Student: The surface this nanobody covers is mostly helical, formed by stretches near the two ends of the target, the putative catalytic core domain of a MazG NTP pyrophosphohydrolase from Pseudomonadota.

The target sequence is: MTFQKKANAWAVACFGEEIARDKAERAHRFLEEALELVQAGGCTASEAHQLVDYVFGRPEGDVAVEIGDVMNTVAMFGTAYDIDIEAAAAIGLNRCWANIEKTRAKRAAKPSFSPLPE

The starting nanobody is: QVQLVESGGGLVQPGGSLRLSCAASGFTISDNLMTWVRQAPGKGPEWIADIWDDGTIYRDDSTKGRFTISRDNAKNTLYLQMTSLKPEDTALYYCTAAVDDDNSKVLVKFYRGPGTQVTVSS

The two are predicted to dock like this:
Amino acid sequence: MTFQKKANAWAVACFGEEIARDKAERAHRFLEEALELVQAGGCTASEAHQLVDYVFGRPEGDVAVEIGDVMNTVAMFGTAYDIDIEAAAAIGLNRCWANIEKTRAKRAAKPSFSPLPE
Amino acid sequence: QVQLVESGGGLVQPGGSLRLSCAASGFTISDNLMTWVRQAPGKGPEWIADIWDDGTIYRDDSTKGRFTISRDNAKNTLYLQMTSLKPEDTALYYCTAAVDDDNSKVLVKFYRGPGTQVTVSS
Repeated sequence: MTFQKKANAWAVACFGEEIARDKAERAHRFLEEALELVQAGGCTASEAHQLVDYVFGRPEGDVAVEIGDVMNTVAMFGTAYDIDIEAAAAIGLNRCWANIEKTRAKRAAKPSFSPLPE
Repeated sequence: QVQLVESGGGLVQPGGSLRLSCAASGFTISDNLMTWVRQAPGKGPEWIADIWDDGTIYRDDSTKGRFTISRDNAKNTLYLQMTSLKPEDTALYYCTAAVDDDNSKVLVKFYRGPGTQVTVSS
């Protein structure tokens, strides 16, 4: 079983199939974690805002192609920090299981009309 | 077709031990993600441990010194060995499976057993 299928199993167990497959929910959660990653690496909020302007001032790409580029850059990011990204991913997914109730509570507390997590 | 059936629960004194079993049918446990979860009355589910298809095991820190997940692939059965049991361990214990969905490259089917009750009381 691939890691991607294991991640889908957690999302379905945590939120049910509808939320697990909601494209806006997946995009917002991904971006939040990506921002947390670069913050941990020393990226400043000013740098992140400048990148927002740079990216959204350019033509949009294809989702499948961009997923590939994200995977490559996460691998290179991990190499720069001497981190085995497959090991880190497995540990992170197990922590998701350990926090399943806390994660459900955080999601339920968000306003239903807000597209972004706090 | 897919079934998970837990057994081995019961009443035990503090400090005692139990071995829980989860007999699986309709799929091969060694090809899939298997998990033990517990739920006390009035509380949400609490993840205990999982065993991945490659045999890798992860365990919750609070119980990892006392609880051990394992499987017997020949019997298609998942186990949870529990030792040094405490009243706080009283809960319904159940296994879950994330089973590969042959109709999808990205999705799994999620299954849960009915559970076995563990009660730790003097």

How should I read the trials?

Tutor: Every structure and every effect on binding comes from a computational prediction, not a measurement. Each trial mutates the current lead, meaning the best binder so far, and is compared with it. Numbering runs sequentially along each chain, without an antibody scheme.

Student: The first trial combines p.Asp50His in CDR2 with p.Leu107Thr in CDR3. Asp50 only grazes target Asn94 and Trp97, while Leu107 rests against target Arg21. Is this variant worse at binding than the starting design?

Tutor: No, it's predicted to be far better, and becomes the current lead. His50 packs against target Trp97, and Thr107 against target Asn8. Binder Trp52 and Phe110 pick up target Met1 and Val12, respectively, though some contacts go, including binder Asp53's salt bridge to target Lys6. A histidine ring plausibly suits tryptophan better than a carboxylate does, but neither mutation can take sole credit.

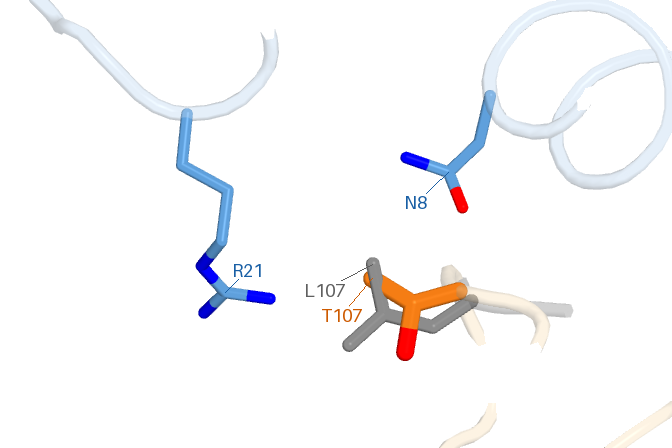
The p.Leu107Thr site, with the old side chain gray, the new one orange, and target Asn8 and Arg21 blue. These views use one predicted model apiece and draw its polar contacts as dashes; the description keeps to bonds found in a majority of the models.

Student: In CDR2, Tyr58 now touches target Ala98. So if I introduce p.Tyr58Arg, does binding go down?

Tutor: No, predicted binding goes up, and the current lead takes on Arg58. It keeps target Ala98 and adds target Trp97, perhaps because a long, positively charged side chain sits well against an aromatic ring. The gain comes despite binder Asp60 approaching the like-charged target Glu101.

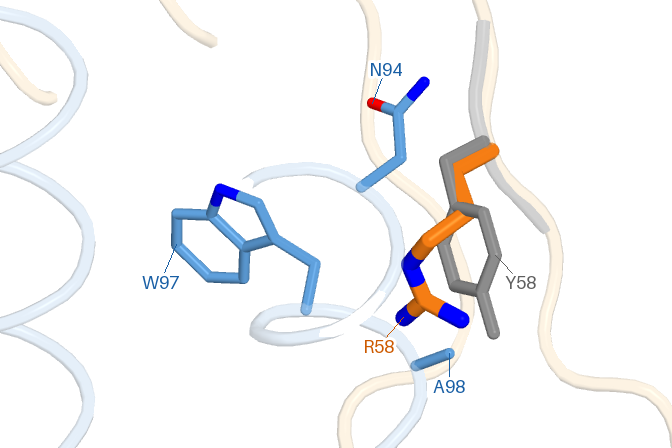
The p.Tyr58Arg site with target Asn94, Trp97 and Ala98.

Student: Asp100 in CDR3 lies against target Lys5 and forms a salt bridge with it. How does p.Asp100Ser change affinity?

Tutor: It probably lowers it sharply. The variant has no reliable predicted pose, so its contacts are unknown. Neutral serine cannot supply the salt bridge, which is the likely cost.

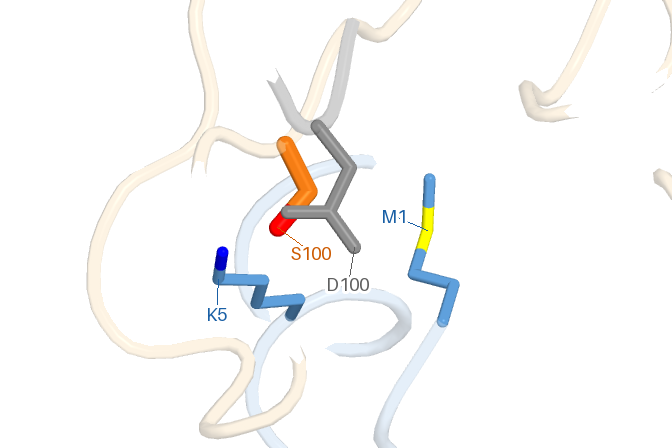
The p.Asp100Ser variant overlaid on the earlier pose, with target Met1 and Lys5.

Student: Would swapping the current lead for p.Asp100Thr, which replaces that same partner of target Lys5, improve our hit?

Tutor: No, it's a large predicted setback, with no dependable pose. Threonine offers a hydroxyl and a methyl group, but apparently neither substitutes for the negative charge.

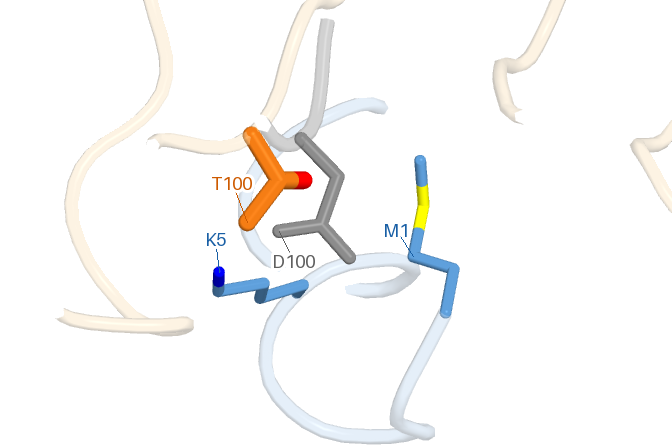
The p.Asp100Thr variant overlaid on the earlier pose, with target Met1 and Lys5.

Student: Leu33 in CDR1 leans on target Trp97, and Asp53 in CDR2 hydrogen-bonds to the backbone of target Met1. Should I expect p.Leu33Asn with p.Asp53Pro to boost binding?

Tutor: No, expect a steep decline. The binder cannot be placed with confidence. Asparagine makes a hydrophobic contact polar, while proline removes a hydrogen-bonding side chain and constrains the loop. Either could be responsible.

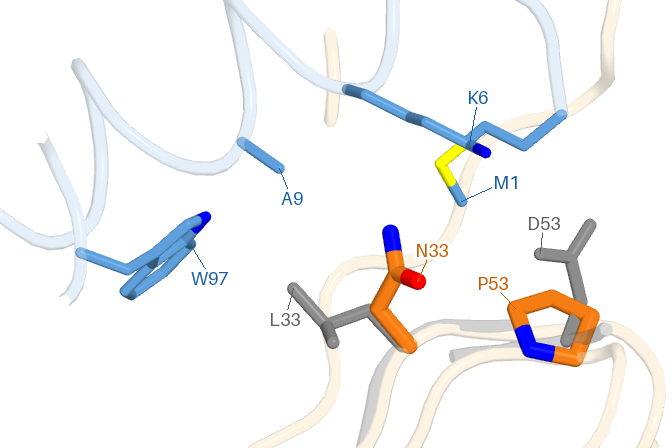
Mutations p.Leu33Asn and p.Asp53Pro on the earlier pose, with target Met1, Lys6, Ala9 and Trp97.

Student: Binder His50 and Arg58 both touch target Trp97, and Arg58 also meets target Ala98. Is the variant with p.His50Phe and p.Arg58Phe worse at binding than the current lead?

Tutor: Yes, it's predicted to be worse. Phe50 still reaches target Trp97, but Phe58 keeps only target Ala98. Framework Trp47 loses target Trp97 and Ile100, although binder Phe110 gains target Ala9. Thinner packing around the target's tryptophan may explain the decline.

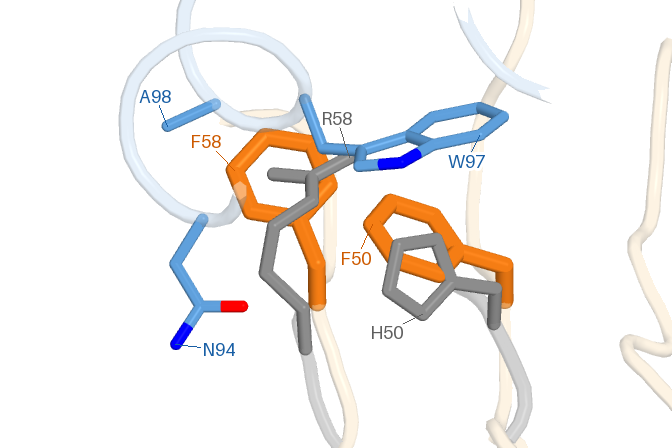
Mutations p.His50Phe and p.Arg58Phe with target Asn94, Trp97 and Ala98.

Student: In CDR3, Val106 contacts target Gln4. Val108 nestles among target Met1, Lys5 and Ala9, with a backbone hydrogen bond to target Asn8. If I introduce p.Val106Gln and p.Val108Glu, does binding go down?

Tutor: Yes, predicted binding drops heavily, and no trustworthy pose emerges. Both small hydrophobic side chains become longer and polar. Putting a charge in Val108's snug position looks costly, though this trial doesn't isolate it.

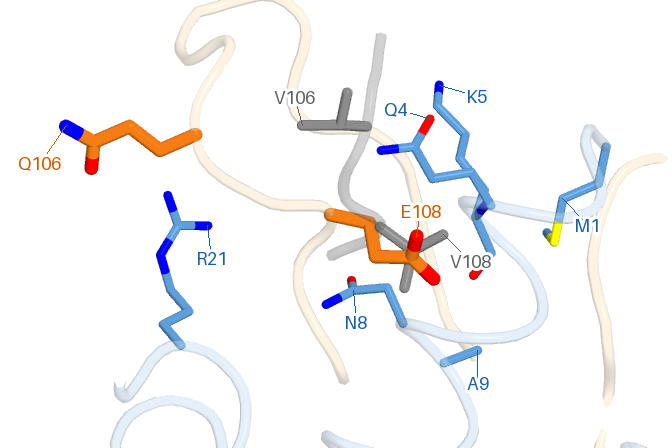
Mutations p.Val106Gln and p.Val108Glu on the earlier pose, with target Met1, Gln4, Lys5, Asn8 and Ala9.

Student: Asp54 in CDR2 hardly reaches target Lys6, while Phe110 in CDR3 covers target Val12 and Ala13. How does p.Asp54Trp with p.Phe110Val change affinity?

Tutor: It probably lowers it greatly. Trp54 finds target Phe3 and Ala90, but Val110 holds only target Val12. Binder Asp53 loses its hydrogen bond, binder Arg58 leaves target Trp97, and binder Trp47 leaves target Arg104. The binder seems to shift, trading established contacts for less useful ones.

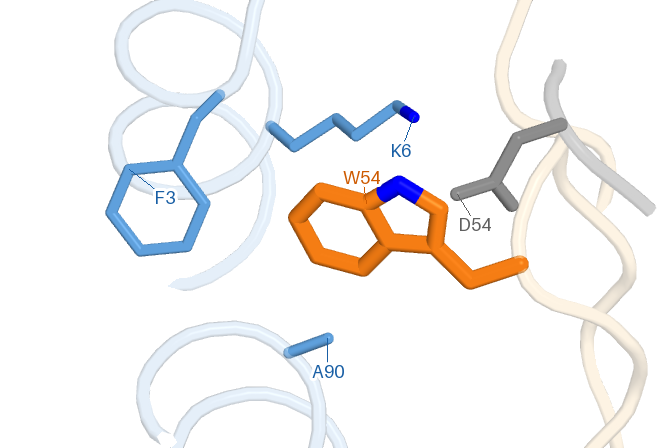
The p.Asp54Trp site, with the old binder laid onto the new pose, and target Phe3, Lys6 and Ala90.

Student: Binder Leu33 sits against target Trp97. Would moving to the p.Leu33Val variant improve our hit?

Tutor: No, the prediction is a major setback, without a credible pose. Valine is still hydrophobic, but it is shorter and branches nearer the backbone, so reach and shape probably matter here.

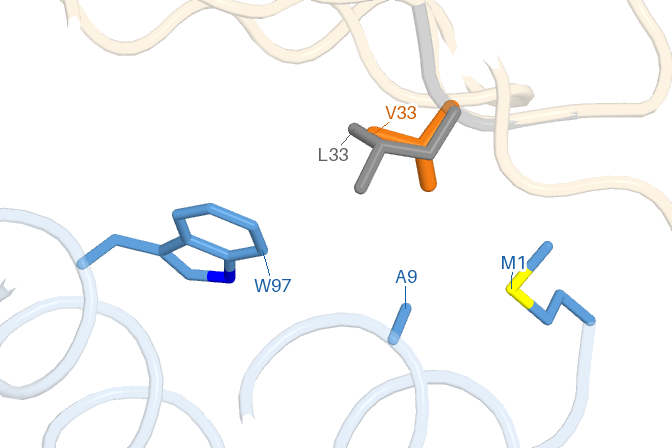
The p.Leu33Val variant on the earlier pose, with target Met1, Ala9 and Trp97.

Student: Binder Arg58 lies along target Trp97 and Ala98, and binder Thr107 touches target Asn8. Should I expect p.Arg58Thr with p.Thr107Tyr to boost binding?

Tutor: No, expect a large decline. Thr58 instead hydrogen-bonds to target Asn94, and Tyr107 rests on target Arg21. Framework contacts with target Glu101 and Arg104 also go. The new partners apparently fail to repay those losses.

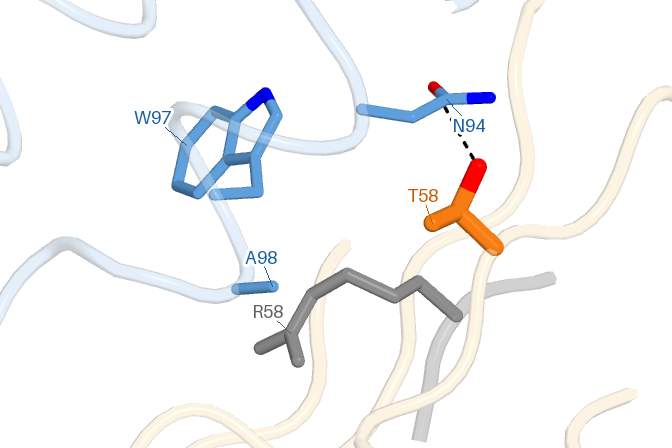
The p.Arg58Thr site with target Asn94, Trp97 and Ala98.

Student: Binder Asp54 just brushes target Lys6, as Lys105 in CDR3 does target Lys5. Is the variant with p.Asp54Ser and p.Lys105Glu worse at binding than the current lead?

Tutor: Yes, far worse in the prediction. Ser54 has no consistent target contact, and Glu105 still only skims target Lys5. The contacts don't explain so large a loss.

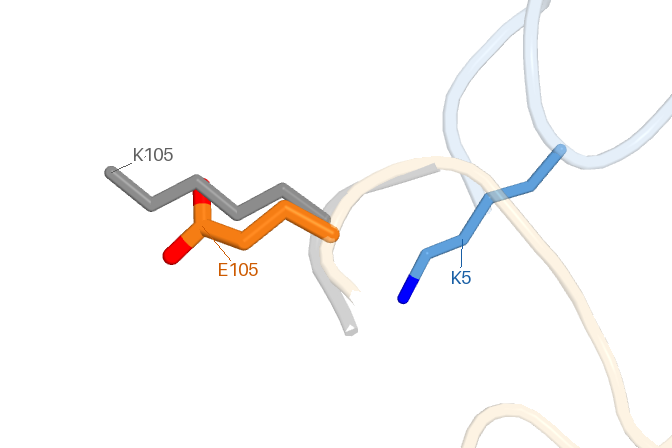
The p.Lys105Glu site with target Lys5.

Student: Take binder Arg58 again, on target Trp97 and Ala98, and binder Thr107, on target Asn8. If I introduce p.Arg58Met and p.Thr107Ser, does binding go down?

Tutor: Yes, modelled binding drops steeply. Met58 settles against target Asn94, Ser107 hydrogen-bonds to target Arg21, and binder Trp47 loses target Arg104. Once more, leaving target Trp97 and Asn8 may cost more than a new hydrogen bond returns.

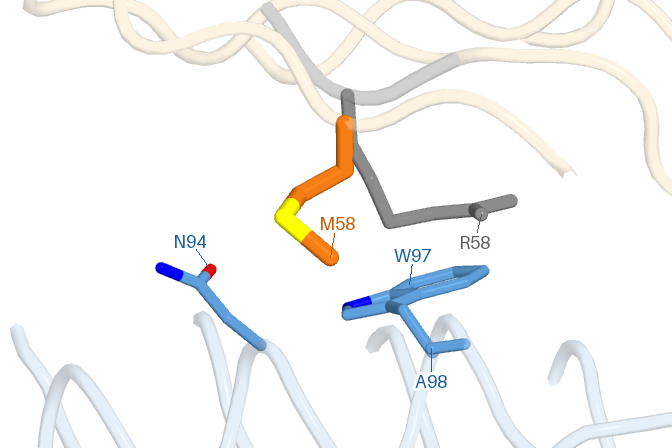
The p.Arg58Met site with target Asn94, Trp97 and Ala98.

Student: With binder Lys105 grazing target Lys5 and binder Thr107 against target Asn8, how does p.Lys105Asp plus p.Thr107Gln change affinity?

Tutor: It probably lowers it a great deal, and the pose is uncertain. Glutamine may be too long for threonine's place, or another acid may disturb an already aspartate-rich CDR3.

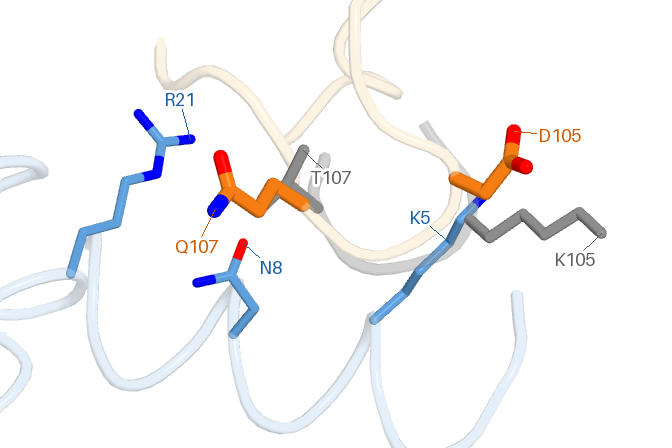
Mutations p.Lys105Asp and p.Thr107Gln with target Lys5, Asn8 and Arg21.

Student: Binder Asp100 offers target Lys5 both packing and a salt bridge. Would swapping the current lead for p.Asp100Leu improve our hit?

Tutor: No, it's a severe computed setback, with no convincing placement. Leucine resembles aspartate in shape but is uncharged. Together with serine and threonine, it points to charge as the likely requirement.

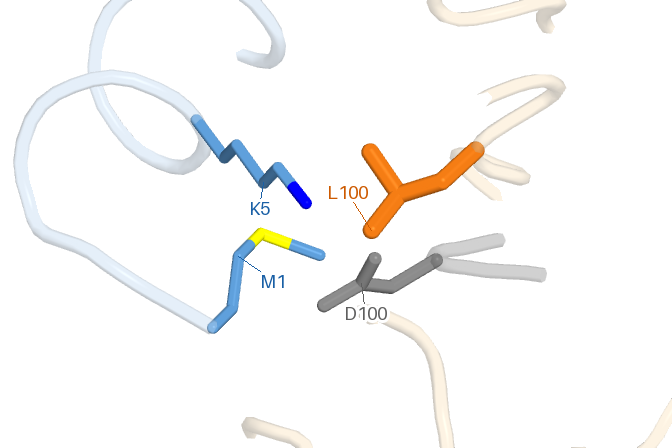
The p.Asp100Leu site with target Met1 and Lys5.

Student: Binder Asp53 hydrogen-bonds to the backbone of target Met1, and binder Thr107 meets target Asn8. Should I expect a boost from p.Asp53Met with p.Thr107Asn?

Tutor: No, expect much weaker binding. There is no reliable pose to inspect. Methionine cannot reproduce aspartate's hydrogen bond, and asparagine lacks threonine's methyl group, so either may contribute.

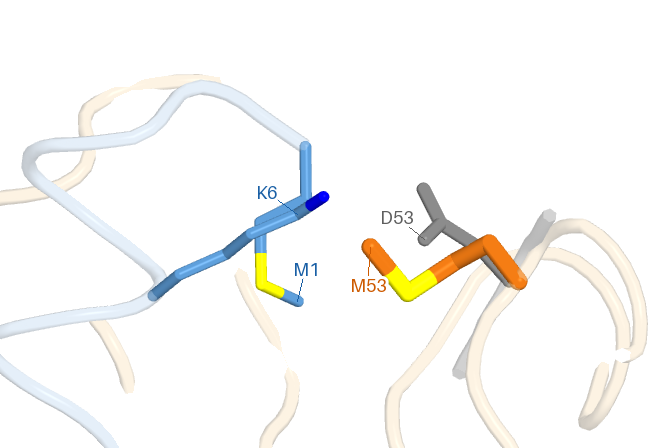
The p.Asp53Met site overlaid on the earlier pose, with target Met1 and Lys6.

Student: The pair p.Asp53Tyr and p.Asp100Tyr changes the hydrogen-bond partner of target Met1 and the salt-bridge partner of target Lys5. Is that variant worse at binding than the current lead?

Tutor: Yes, it's predicted to be much worse, and its position is unresolved. Bulky neutral rings replace two small acids, probably removing both polar anchors.

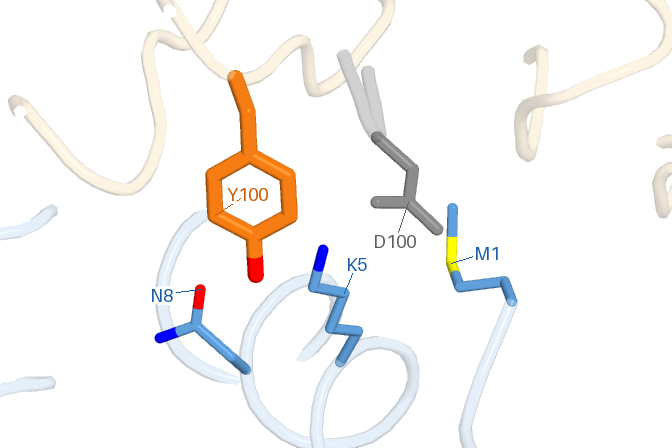
The p.Asp100Tyr site overlaid on the earlier pose, with target Met1, Lys5 and Asn8.

Student: Binder Lys105 scarcely meets target Lys5, while binder Thr107 rests on target Asn8. If I introduce p.Lys105Asp and p.Thr107Phe, does binding go down?

Tutor: Yes, predicted binding falls sharply, with no dependable pose. Phenylalanine could crowd target Asn8, but Asp105 also appears in the earlier losing pair with glutamine, so the cause stays open.

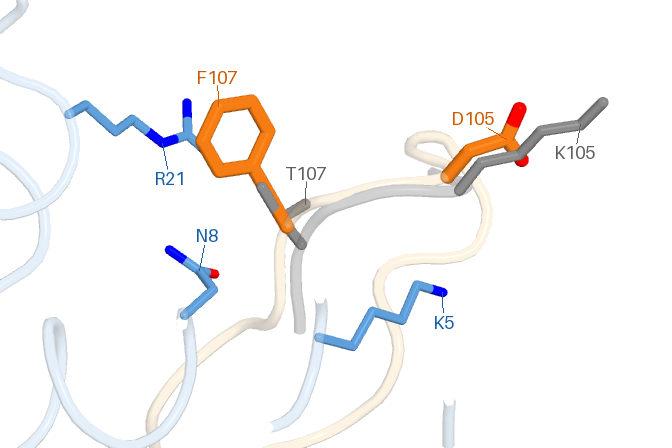
Mutations p.Lys105Asp and p.Thr107Phe with target Lys5, Asn8 and Arg21.

Student: In CDR3, Ser104 makes a backbone hydrogen bond to target Lys5, and Phe110 covers target Val12 and Ala13. How does p.Ser104Arg with p.Phe110Met change affinity?

Tutor: It probably raises it, and this variant becomes the current lead. Binder Arg104 forms a salt bridge with target Glu17, while Met110 retains both hydrophobic contacts. An added charge pair with packing preserved is a plausible explanation, though the two mutations aren't tested separately.

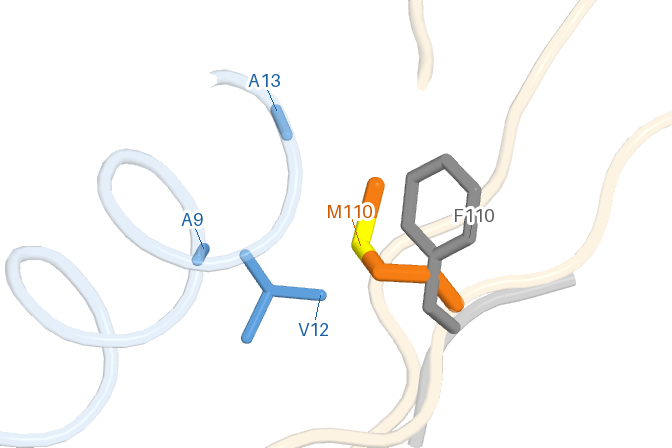
The p.Phe110Met site with target Ala9, Val12 and Ala13.

Student: Asn32 in CDR1 lightly brushes target Met1, and binder Thr107 still contacts target Asn8. Would swapping the current lead for the variant with p.Asn32Pro and p.Thr107Ile improve our hit?

Tutor: No, it's a large predicted setback, and the binder can't be reliably positioned. Proline might distort CDR1 beside Leu33, while isoleucine keeps threonine's branching but adds bulk and loses the hydroxyl.

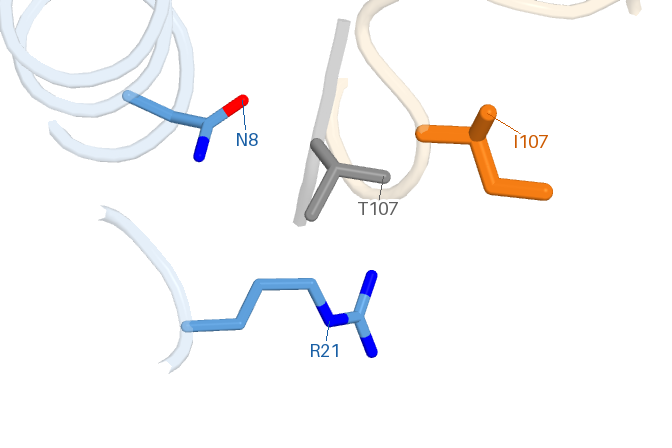
The p.Thr107Ile site overlaid on the earlier pose, with target Asn8 and Arg21.

Student: Which design is best overall?

Tutor: The one carrying p.Asp50His, p.Tyr58Arg, p.Ser104Arg, p.Leu107Thr and p.Phe110Met. It is predicted to bind far better than the start, with moderate confidence in its interface.

Its sequence is: QVQLVESGGGLVQPGGSLRLSCAASGFTISDNLMTWVRQAPGKGPEWIAHIWDDGTIRRDDSTKGRFTISRDNAKNTLYLQMTSLKPEDTALYYCTAAVDDDNRKVTVKMYRGPGTQVTVSS

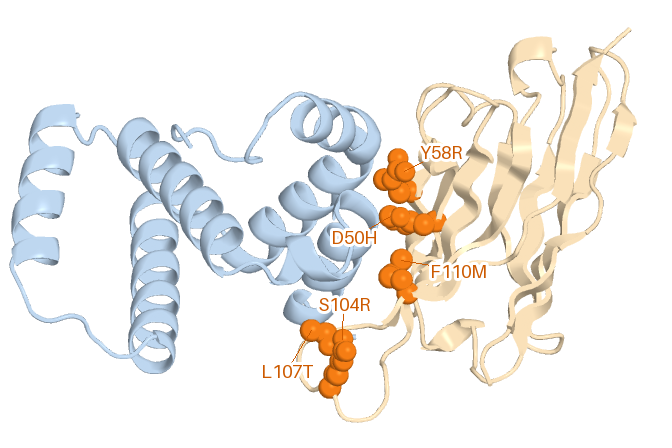
The final complex, with the target pale blue, the binder pale orange, and side chains that differ from the start as orange spheres.

Student: So what does this target want from a binder?

Tutor: The predictions favor surrounding target Trp97 with binder Leu33, Trp47, His50, Trp52 and Arg58. Single mutations support leucine over valine at 33 and arginine over tyrosine at 58. They also support an acid at binder position 100, facing target Lys5.

The remaining preferences come from paired mutations and are less certain. Along the target's first helix, the predictions favor compact binder side chains, with valines at 106 and 108 and threonine at 107, plus a hydrophobic residue at 110 long enough to span target Val12 and Ala13. They also favor binder Asp53 at the backbone of target Met1, and binder Arg104 opposite target Glu17.

They disfavor neutralizing binder Asp100 or shortening binder Leu33 and, more tentatively, acids at binder positions 105 and 108, prolines at 32 and 53, and new contacts gained at the expense of packing around target Trp97.